# Fitting a minibinder to an NTF2 family protein

The target is a nuclear transport factor 2 (NTF2) family protein from Bacteroidota. Its binding site combines a helix, neighboring strands and nearby loops, and its designed partner is a helical minibinder of 71 residues.

Target sequence: METQVKNQEVESFNEYTAIAEALQPYLDAARTGNGSGMRSVWFDHAHIVGSLDGNFINVDAQAFANFIDEVGGSPNVQARIVSIDYAGRAASARVEFLDWGGVRYTDFFVLYKQDGQWKISGKVYDSHDRN

Starting binder: NRPFSKDNPDDLDELEDTVRKALRAGFPPDQAVYAASHMKEHGSADTSPEAKERIRAVAEGFLAEILRERQ

Predicted structure:
């Protein structure tokens, strides 16, 4: 009983860490403008669905990565992984951004663990008032 | 920062350039306008709804011009 519980606690700690690490190239790209650096963290046909100032967005993640490469990063952006939740091979995460191009964003990611690696299958987000 | 002005060539050039970047990146045309106008709005001192609408209208004009070039 107690040994089995402790093993689950270690596995959970490791999985939360792994999910956070899978998100990090995305968070880095927001700051640096290195869209190319985040391409491999997405499944090939992953999409980003959300809103820019009330306007609907539904673009594939690779197009977004290309756009980040073109327009650059936000050196002063702040990002916080607010929550991570997982069950087996499925996960979700919420990230809050301040000052990404002067805008506040709330991103909800969904992830799947394939061959021991967490990858992003989709992002749904909303954009909020400036800073 | 200064308010967006359609009489300022730098504002026009930057906005058009961003529309082209979004299209080249693979954004659908209408979303290229949304992305470009969003970035220009947040680089502007005036974020009122009226200012946003002016920026968006100019970006829509650039999109129309770009699409005609590709025909």
């Amino acid at each position: 009983m107690e040994t089995q519980v402790k093993n689950q606690e270690v596995e959970s700690f490791n999985e939360y860490t792994a999910i956070a690490e899978a998100l990090q190239p995305y968070l880095d790209a927001a700051r640096t403008g290195n869209g190319s650096g985040m391409r491999s963290v997405w499944f090939d046909h992953a999409h980003i669905v959300g809103s820019l100032d009330g306007n609907f967005i539904n673009v594939d993640a690779q197009a977004f990565a290309n756009f980040i490469d073109e327009v650059g990063g936000s050196p002063n952006v702040q990002a916080r992984i607010v929550s991570i939740d997982y069950a087996g091979r499925a996960a979700s995460a919420r990230v809050e951004f301040l000052d990404w191009g002067g805008v506040r964003y709330t991103d909800f990611f969904v992830l799947y663990k394939q061959d021991g690696q967490w990858k992003i299958s989709g992002k749904v987000y909303d954009s909020h008032d400036r800073n | 920062n200064r308010p967006f002005s359609k009489d300022n060539p730098d504002d026009l050039d930057e906005l058009e350039d961003t529309v082209r970047k979004a299209l080249r990146a693979g954004f659908p045309p209408d979303q290229a306008v949304y992305a470009a106008s969003h970035m220009k709005e947040h680089g502007s001192a005036d974020t009122s709804p009226e200012a946003k609408e002016r920026i968006r209208a100019v970006a829509e004009g650039f999109l129309a011009e770009i699409l005609r070039e590709r025909q």

The target's helix presents Asn66, Phe67, Glu70 and Val71. Its strands supply Leu52, the stretch from Asn55 to Val59, and Val103, while Asp53 and Arg130 sit in loops.

Every structure here is computed, and every binding verdict is a prediction from the modeled interface, not a measurement. Each variant is built on and compared with the reference, the best design so far.

## Around the target's helix

In the binder's first helix, Arg24 forms a salt bridge with target Glu70. Is Arg24Glu bad news for binding?

Prediction: Yes, binding suffers. Glu24 makes no lasting target contact, and its negative charge is probably unwelcome beside another glutamate.

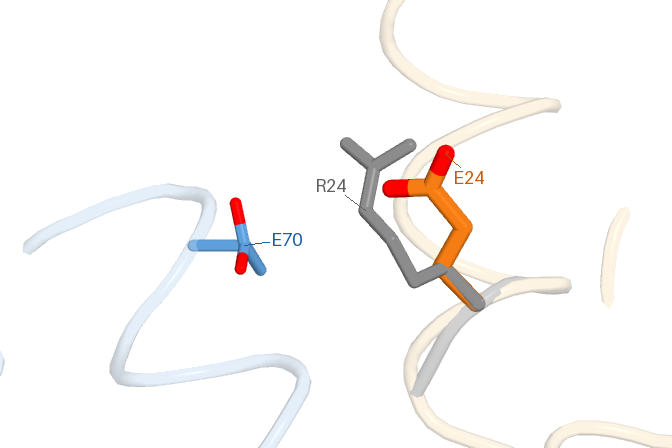
Arg24Glu near target Glu70, with the old side chain in gray, the new one in orange and the target in blue. Throughout, dashed lines are the polar contacts of just the one model drawn; only those that persist from model to model count as bonds in the text.

Binder Ala22, in the same helix, rests against target Phe67. Would Ala22Val disrupt binding?

Prediction: Yes, binding weakens. Valine still meets Phe67, but binder Thr18 and Ala35 lose that ring, and binder Phe27 loses target Phe64. The branched side chain may wedge a close fit apart.

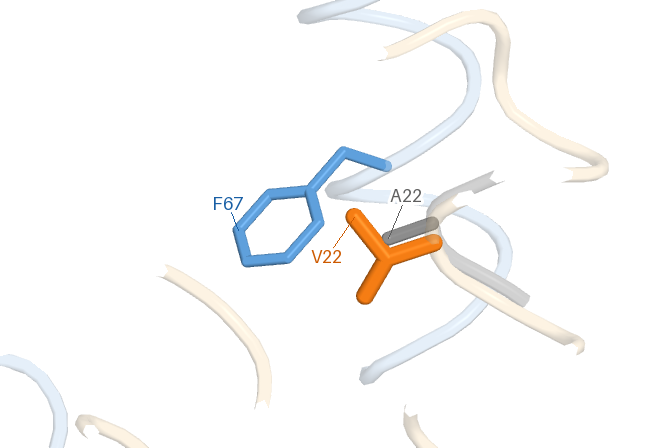
Ala22Val beside target Phe67.

From the binder's second helix, Ala35 touches target Phe67, and Met39 touches both Phe67 and Val71. Does Ala35Gly/Met39Leu help or hurt?

Prediction: It hurts a great deal. Leu39 keeps methionine's partners, while Gly35 only grazes target Leu52 and Phe67. Binder Gln31 and His42 gain hydrogen bonds to the target backbone, and binder Ser44 loses its bond to target Arg130. Glycine may weaken both packing and helix, but neither mutation can be blamed alone.

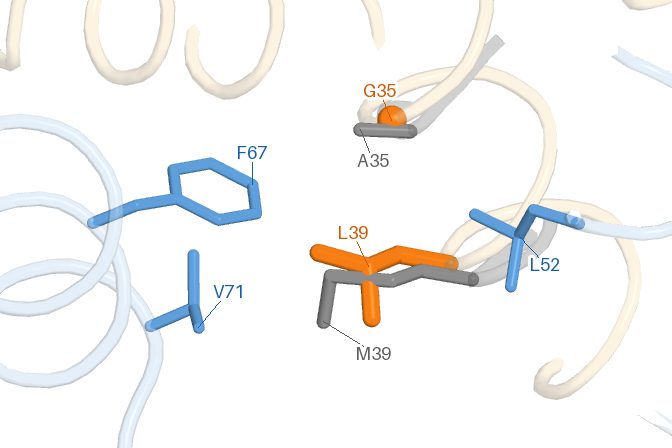
Ala35Gly/Met39Leu with target Leu52, Phe67 and Val71.

Ala25, in the binder's first helix, nestles against target Asn66 and Phe67, its backbone hydrogen bonded to Asn66. Does Ala25Gln improve affinity?

Prediction: No, affinity drops sharply. No reliable bound arrangement emerges, so the new contacts are unknown. Glutamine may simply need more room than this spot offers.

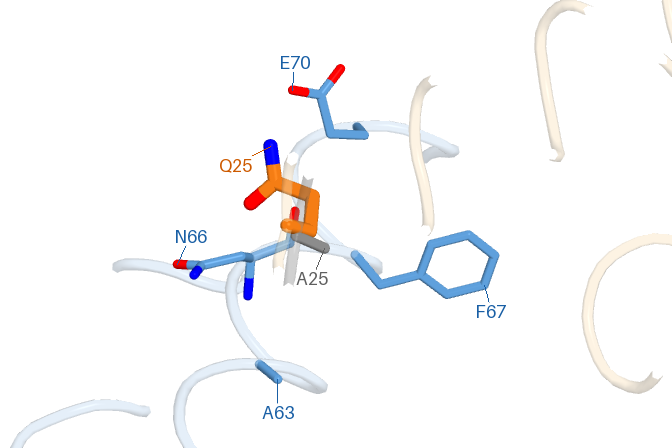
Ala25Gln laid onto the earlier design's pose, with target Ala63, Asn66, Phe67 and Glu70.

## The target's Asn55 strand and Arg130 loop

Arg56, in the binder's third helix, hydrogen bonds to target Asn55. After Arg56Asp, how well does the binder bind?

Prediction: Probably about as well as before. Asp56 has no stable target contact, while the backbone of binder His42 gains a hydrogen bond to target Arg130. The original bond seems dispensable, though the mutation is not kept.

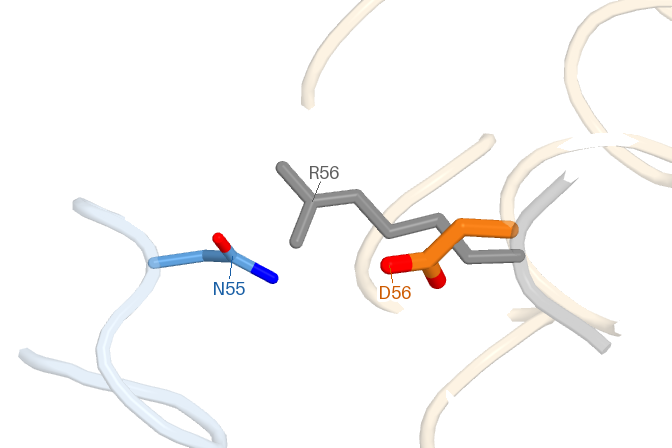
Arg56Asp near target Asn55.

Binder Thr47 lies in a loop against target Arg130, and binder Arg56 still bonds to target Asn55. Does Thr47Arg/Arg56Gln spell trouble?

Prediction: No, it is neutral, and the reference stays. Arg47 just brushes target Gly102, as Gln56 does Asn55. Binder His38 and Lys52 gain contacts with target Asp53, while binder Ser44 loses its bond to Arg130. These changes may offset one another.

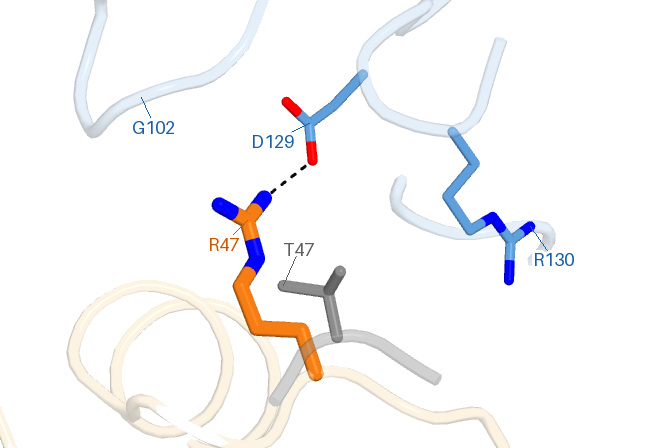
Thr47Arg with target Gly102, Asp129 and Arg130.

Tyr34, in the binder's second helix, lies across target Asn55 and Ile57. Would Tyr34Gln disrupt binding?

Prediction: Yes, binding is impaired. Glutamine touches both residues and hydrogen bonds to Asn55, while binder Arg56 loses its bond there. The backbone of binder Glu41 also gains a bond to target Arg130. The new bonds apparently cannot replace a broad aromatic surface.

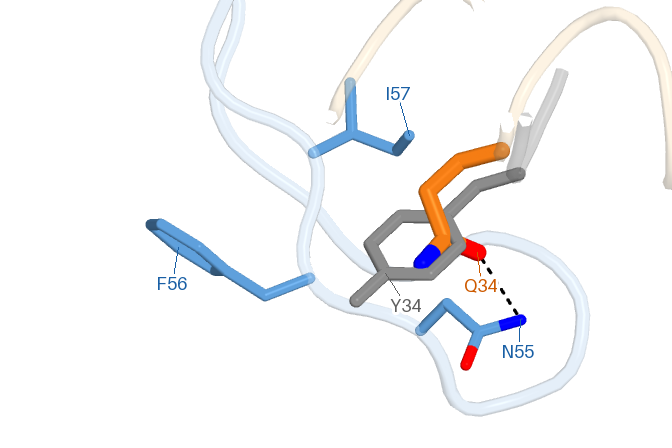
Tyr34Gln with target Asn55, Phe56 and Ile57.

Back in the binder's loop, Thr47 leans on target Arg130. Does Thr47His help or hurt?

Prediction: It helps, and His47 joins the reference. Histidine also sits against Arg130, although binder Ser44 and Arg56 lose their hydrogen bonds to the target. Its flat, polar ring may be a better match for arginine's flat guanidinium group.

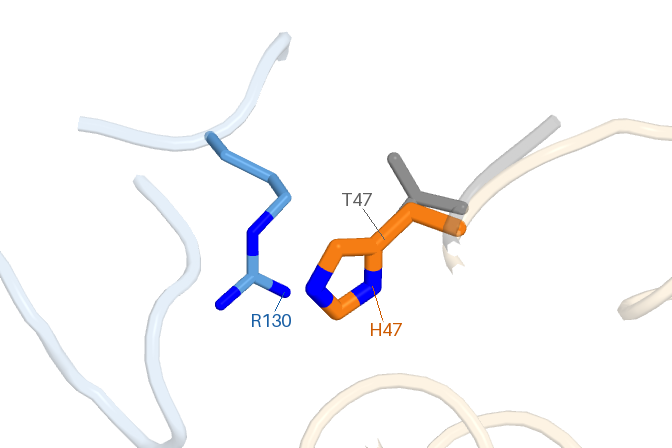
Thr47His beside target Arg130.

## Target Glu70, Arg130 and Asn66

Lys21, in the binder's first helix, lies along target Glu70 and, in this reference, hydrogen bonds to its backbone. Does Lys21Met improve affinity?

Prediction: No, affinity falls steeply. Methionine touches target Glu70 and Val71 but lacks the hydrogen bond. Binder Thr18, Phe27 and Gln31 also lose contact with target Phe67, Phe64 and Val59, respectively. A positive tip probably suits this acidic spot better than a nonpolar one.

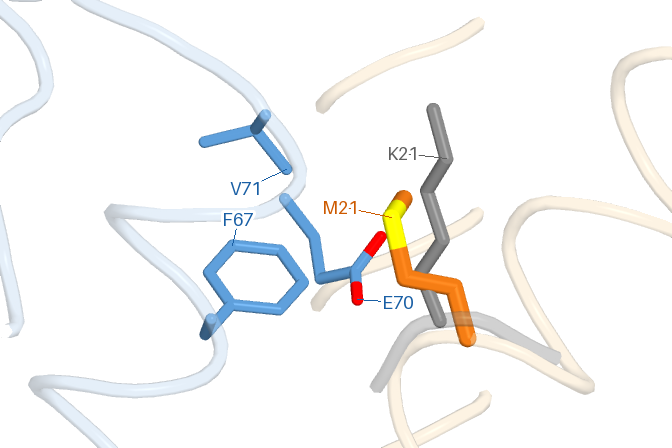
Lys21Met with target Phe67, Glu70 and Val71.

Binder His47 rests on target Arg130. After His47Leu, how well does the binder bind?

Prediction: Probably less well than before. Leucine finds no consistent partner, and binder His42 also stops packing against Arg130. Hydrophobic bulk seems a poor substitute for the polar ring.

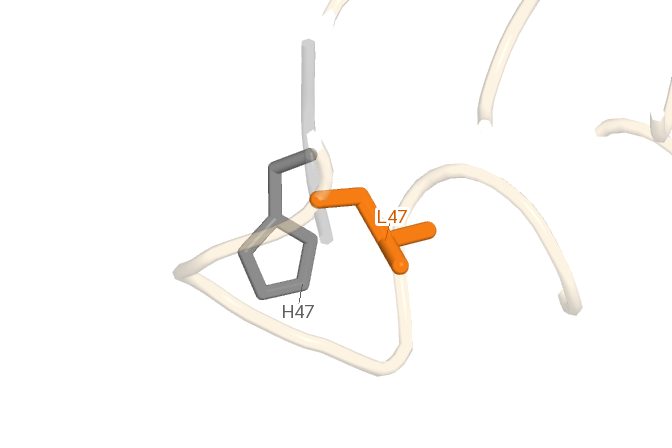
His47Leu with the old binder laid onto the new pose and no target residue close enough to draw.

Binder Ala25 remains tucked against target Asn66 and Phe67. Is Ala25Arg bad news for binding?

Prediction: Yes, binding suffers badly, and the binder cannot be placed with confidence. As with glutamine, crowding is the likely cause, despite the possible attraction to nearby target Glu70.

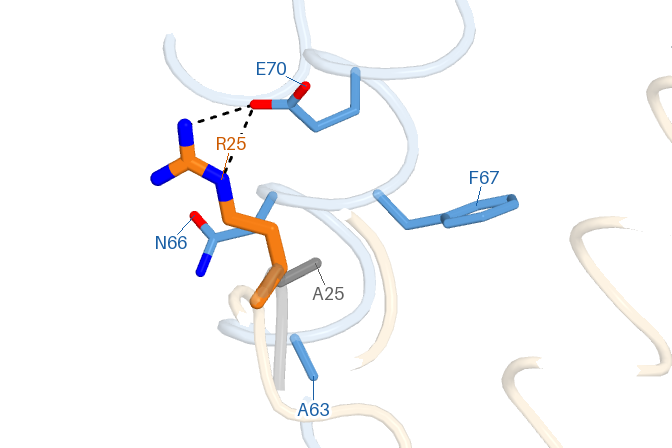
Ala25Arg with target Ala63, Asn66, Phe67 and Glu70.

Binder Lys21 contacts target Glu70. Gln31, in the binder's second helix, lies against target Ile57, Asn58 and Val59 and hydrogen bonds to the Asn58 backbone. Would Lys21Asn/Gln31Leu disrupt binding?

Prediction: Yes, severely, leaving no trustworthy model of the complex. Asparagine lacks lysine's reach and charge, and leucine's side chain cannot hydrogen bond. Either or both could be responsible.

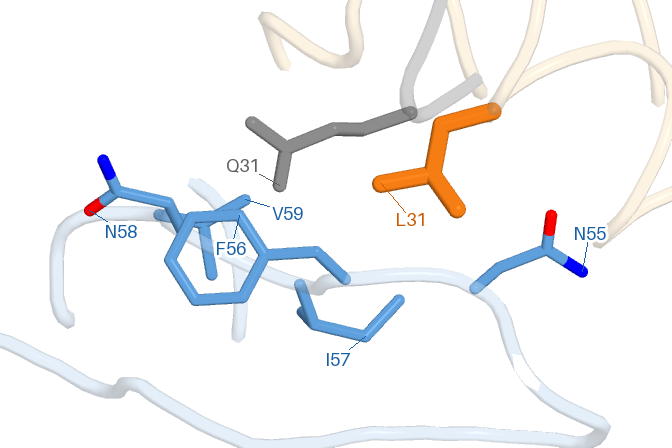
Gln31Leu with the target stretch from Asn55 to Val59.

Binder Lys21 reaches the backbone of target Glu70 with its long side chain. Does Lys21Ser help or hurt?

Prediction: It hurts. Serine still touches Glu70, but the hydrogen bond is gone. Lost length and lost charge may both contribute.

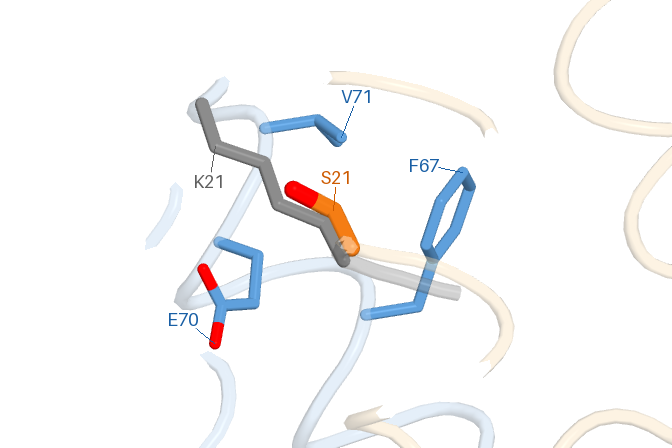
Lys21Ser with target Phe67, Glu70 and Val71.

## The target's Asp53 loop and adjoining strand

Glu41, in the binder's second helix, holds its negative charge close to that of target Asp53. Does Glu41Trp improve affinity?

Prediction: Yes, affinity improves, and Trp41 is carried forward. Tryptophan settles against Asp53. Binder His42 and His47 gain hydrogen bonds to target Arg130, and binder Lys52 bonds to the Asp53 backbone. The benefit plausibly combines less repulsion with new packing.

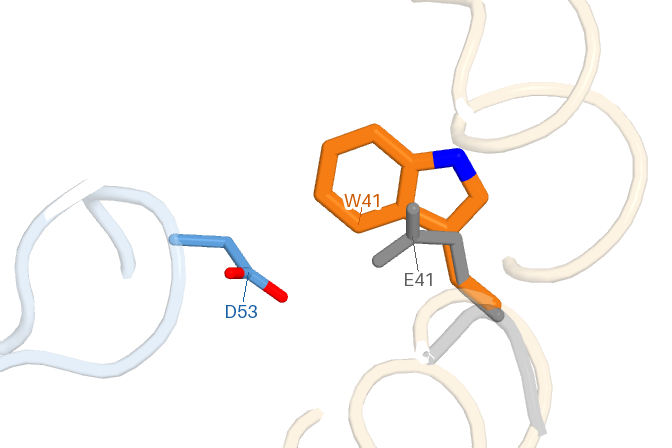
Glu41Trp beside target Asp53.

Binder Trp41 now lies against target Asp53. After Trp41Lys, how well does the binder bind?

Prediction: Probably far less well. Despite its complementary charge, Lys41 makes no persistent target contact. Binder Lys52 trades its bond to the Asp53 backbone for a salt bridge, and binder His42 loses hydrogen bonds to target Asp53 and Arg130. This suggests that tryptophan's ring matters beyond removing a negative charge.

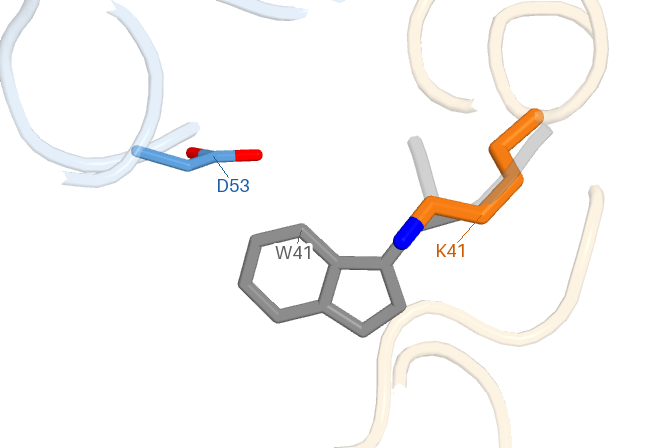
Trp41Lys near target Asp53.

Binder Gln31 spans target Ile57 to Val59 and bonds to the Asn58 backbone, while binder Arg56 now has no regular target partner. Is Gln31Ser/Arg56Ile bad for binding?

Prediction: No, binding rises, and both mutations enter the reference. Ser31 keeps the backbone bond, and Ile56 only skims target Asn55. Binder Pro28 now meets target Asn58 and Val59, although binder Tyr34 loses target Ile57 and binder Lys21 loses its hydrogen bond to target Glu70. The smaller serine may let Pro28 approach, but the credit cannot be divided between the mutations.

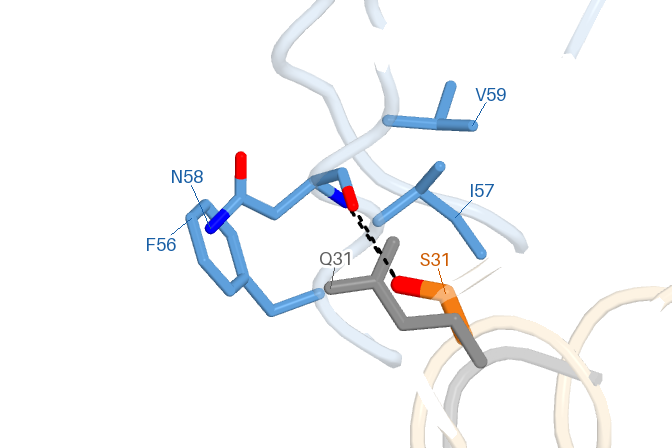
Gln31Ser with target Phe56, Ile57, Asn58 and Val59.

## The binder's first helix

Binder Ala22 and Ala25 both touch target Phe67, and Ala25 also contacts target Asn66. Would Ala22Tyr/Ala25Thr disrupt binding?

Prediction: Yes, drastically, and no dependable binding pose results. The separate effects are unknown, but crowding would fit the other enlargements at both positions.

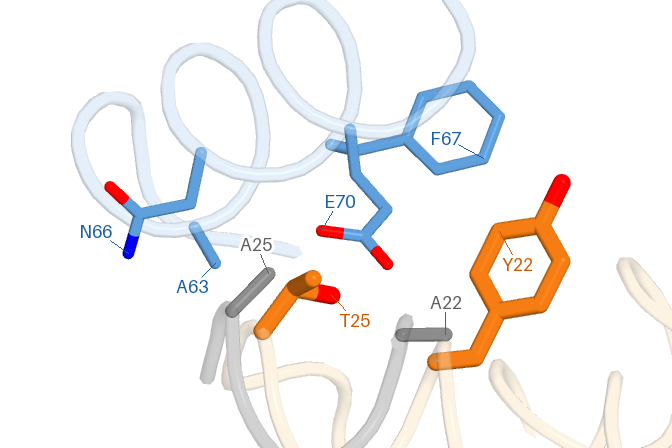
Ala22Tyr/Ala25Thr with target Ala63, Asn66, Phe67 and Glu70.

Binder Lys21 still lies along target Glu70, now without the hydrogen bond. Does Lys21Asn alone help or hurt?

Prediction: It hurts. Asparagine keeps contact with Glu70, while binder His42 loses a hydrogen bond to target Arg130. Lysine's advantage therefore seems to lie in its charge and length more than in a particular bond.

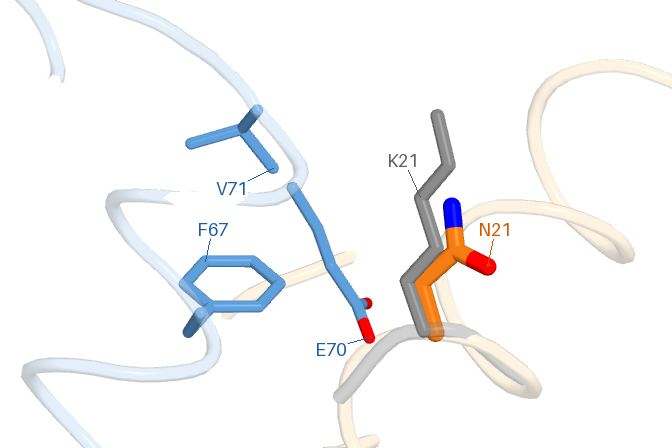
Lys21Asn with target Phe67, Glu70 and Val71.

Binder Arg24 retains its salt bridge to target Glu70. Does Arg24Lys improve affinity?

Prediction: No, affinity is steady, and Arg24 stays. Lysine makes only glancing contact with Glu70. Set beside Arg24Glu, this suggests that a compatible charge matters more than the exact salt bridge.

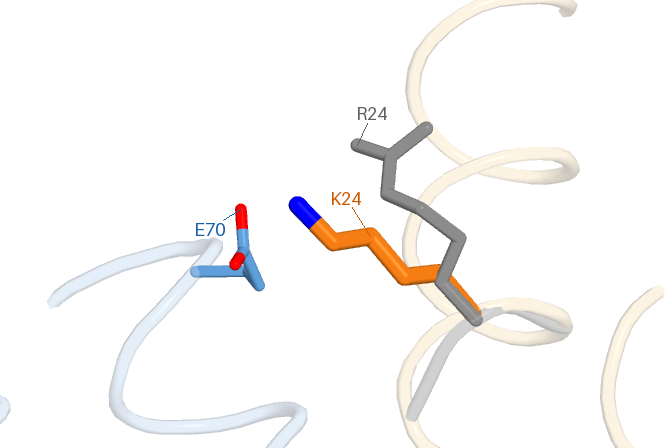
Arg24Lys near target Glu70.

## The whole interface

The best design carries Gln31Ser/Glu41Trp/Thr47His/Arg56Ile. It is predicted to bind far better than the starting binder, and its interface is modeled with confidence.

Final binder: NRPFSKDNPDDLDELEDTVRKALRAGFPPDSAVYAASHMKWHGSADHSPEAKERIIAVAEGFLAEILRERQ

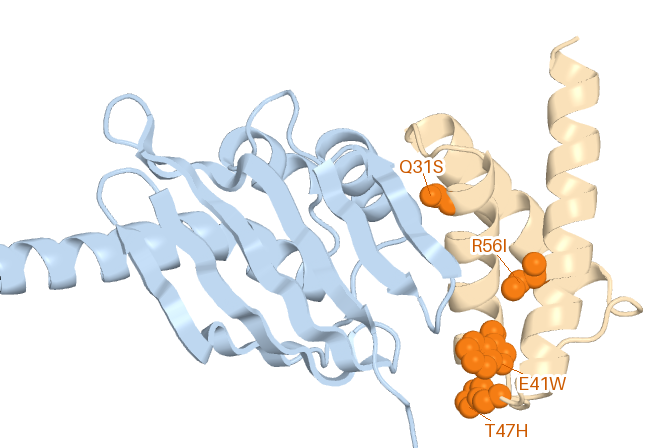
The final complex, with the target in pale blue, the binder in pale orange and side chains that differ from the start as orange spheres.

The predictions favor a close, largely nonpolar fit around target Phe67, supplied by binder Thr18, Ala22, Ala25, Phe27, Ala35 and Met39. Alanine is preferred at binder positions 22 and 25, where every variant with a larger residue fares worse. Next to target Glu70, they favor long, positive side chains: lysine at binder position 21, and arginine or lysine at 24.

Along the target's strands, the favored binder keeps aromatic Tyr34 and a hydrogen bonding residue at 31, with Ser31 and Ile56 succeeding as a pair. Binder position 56 otherwise looks tolerant. Binder His38 covers target Leu52 and Val103, though its importance is untested. At the target's loops, rings do best: binder Trp41 against Asp53 and binder His47 against Arg130.

The predictions argue against an acid at binder position 24, an uncharged replacement at 21, the Ala35Gly/Met39Leu pair, and giving up the rings at 34, 41 or 47 for a hydrogen bond, an opposite charge or plain hydrophobic bulk.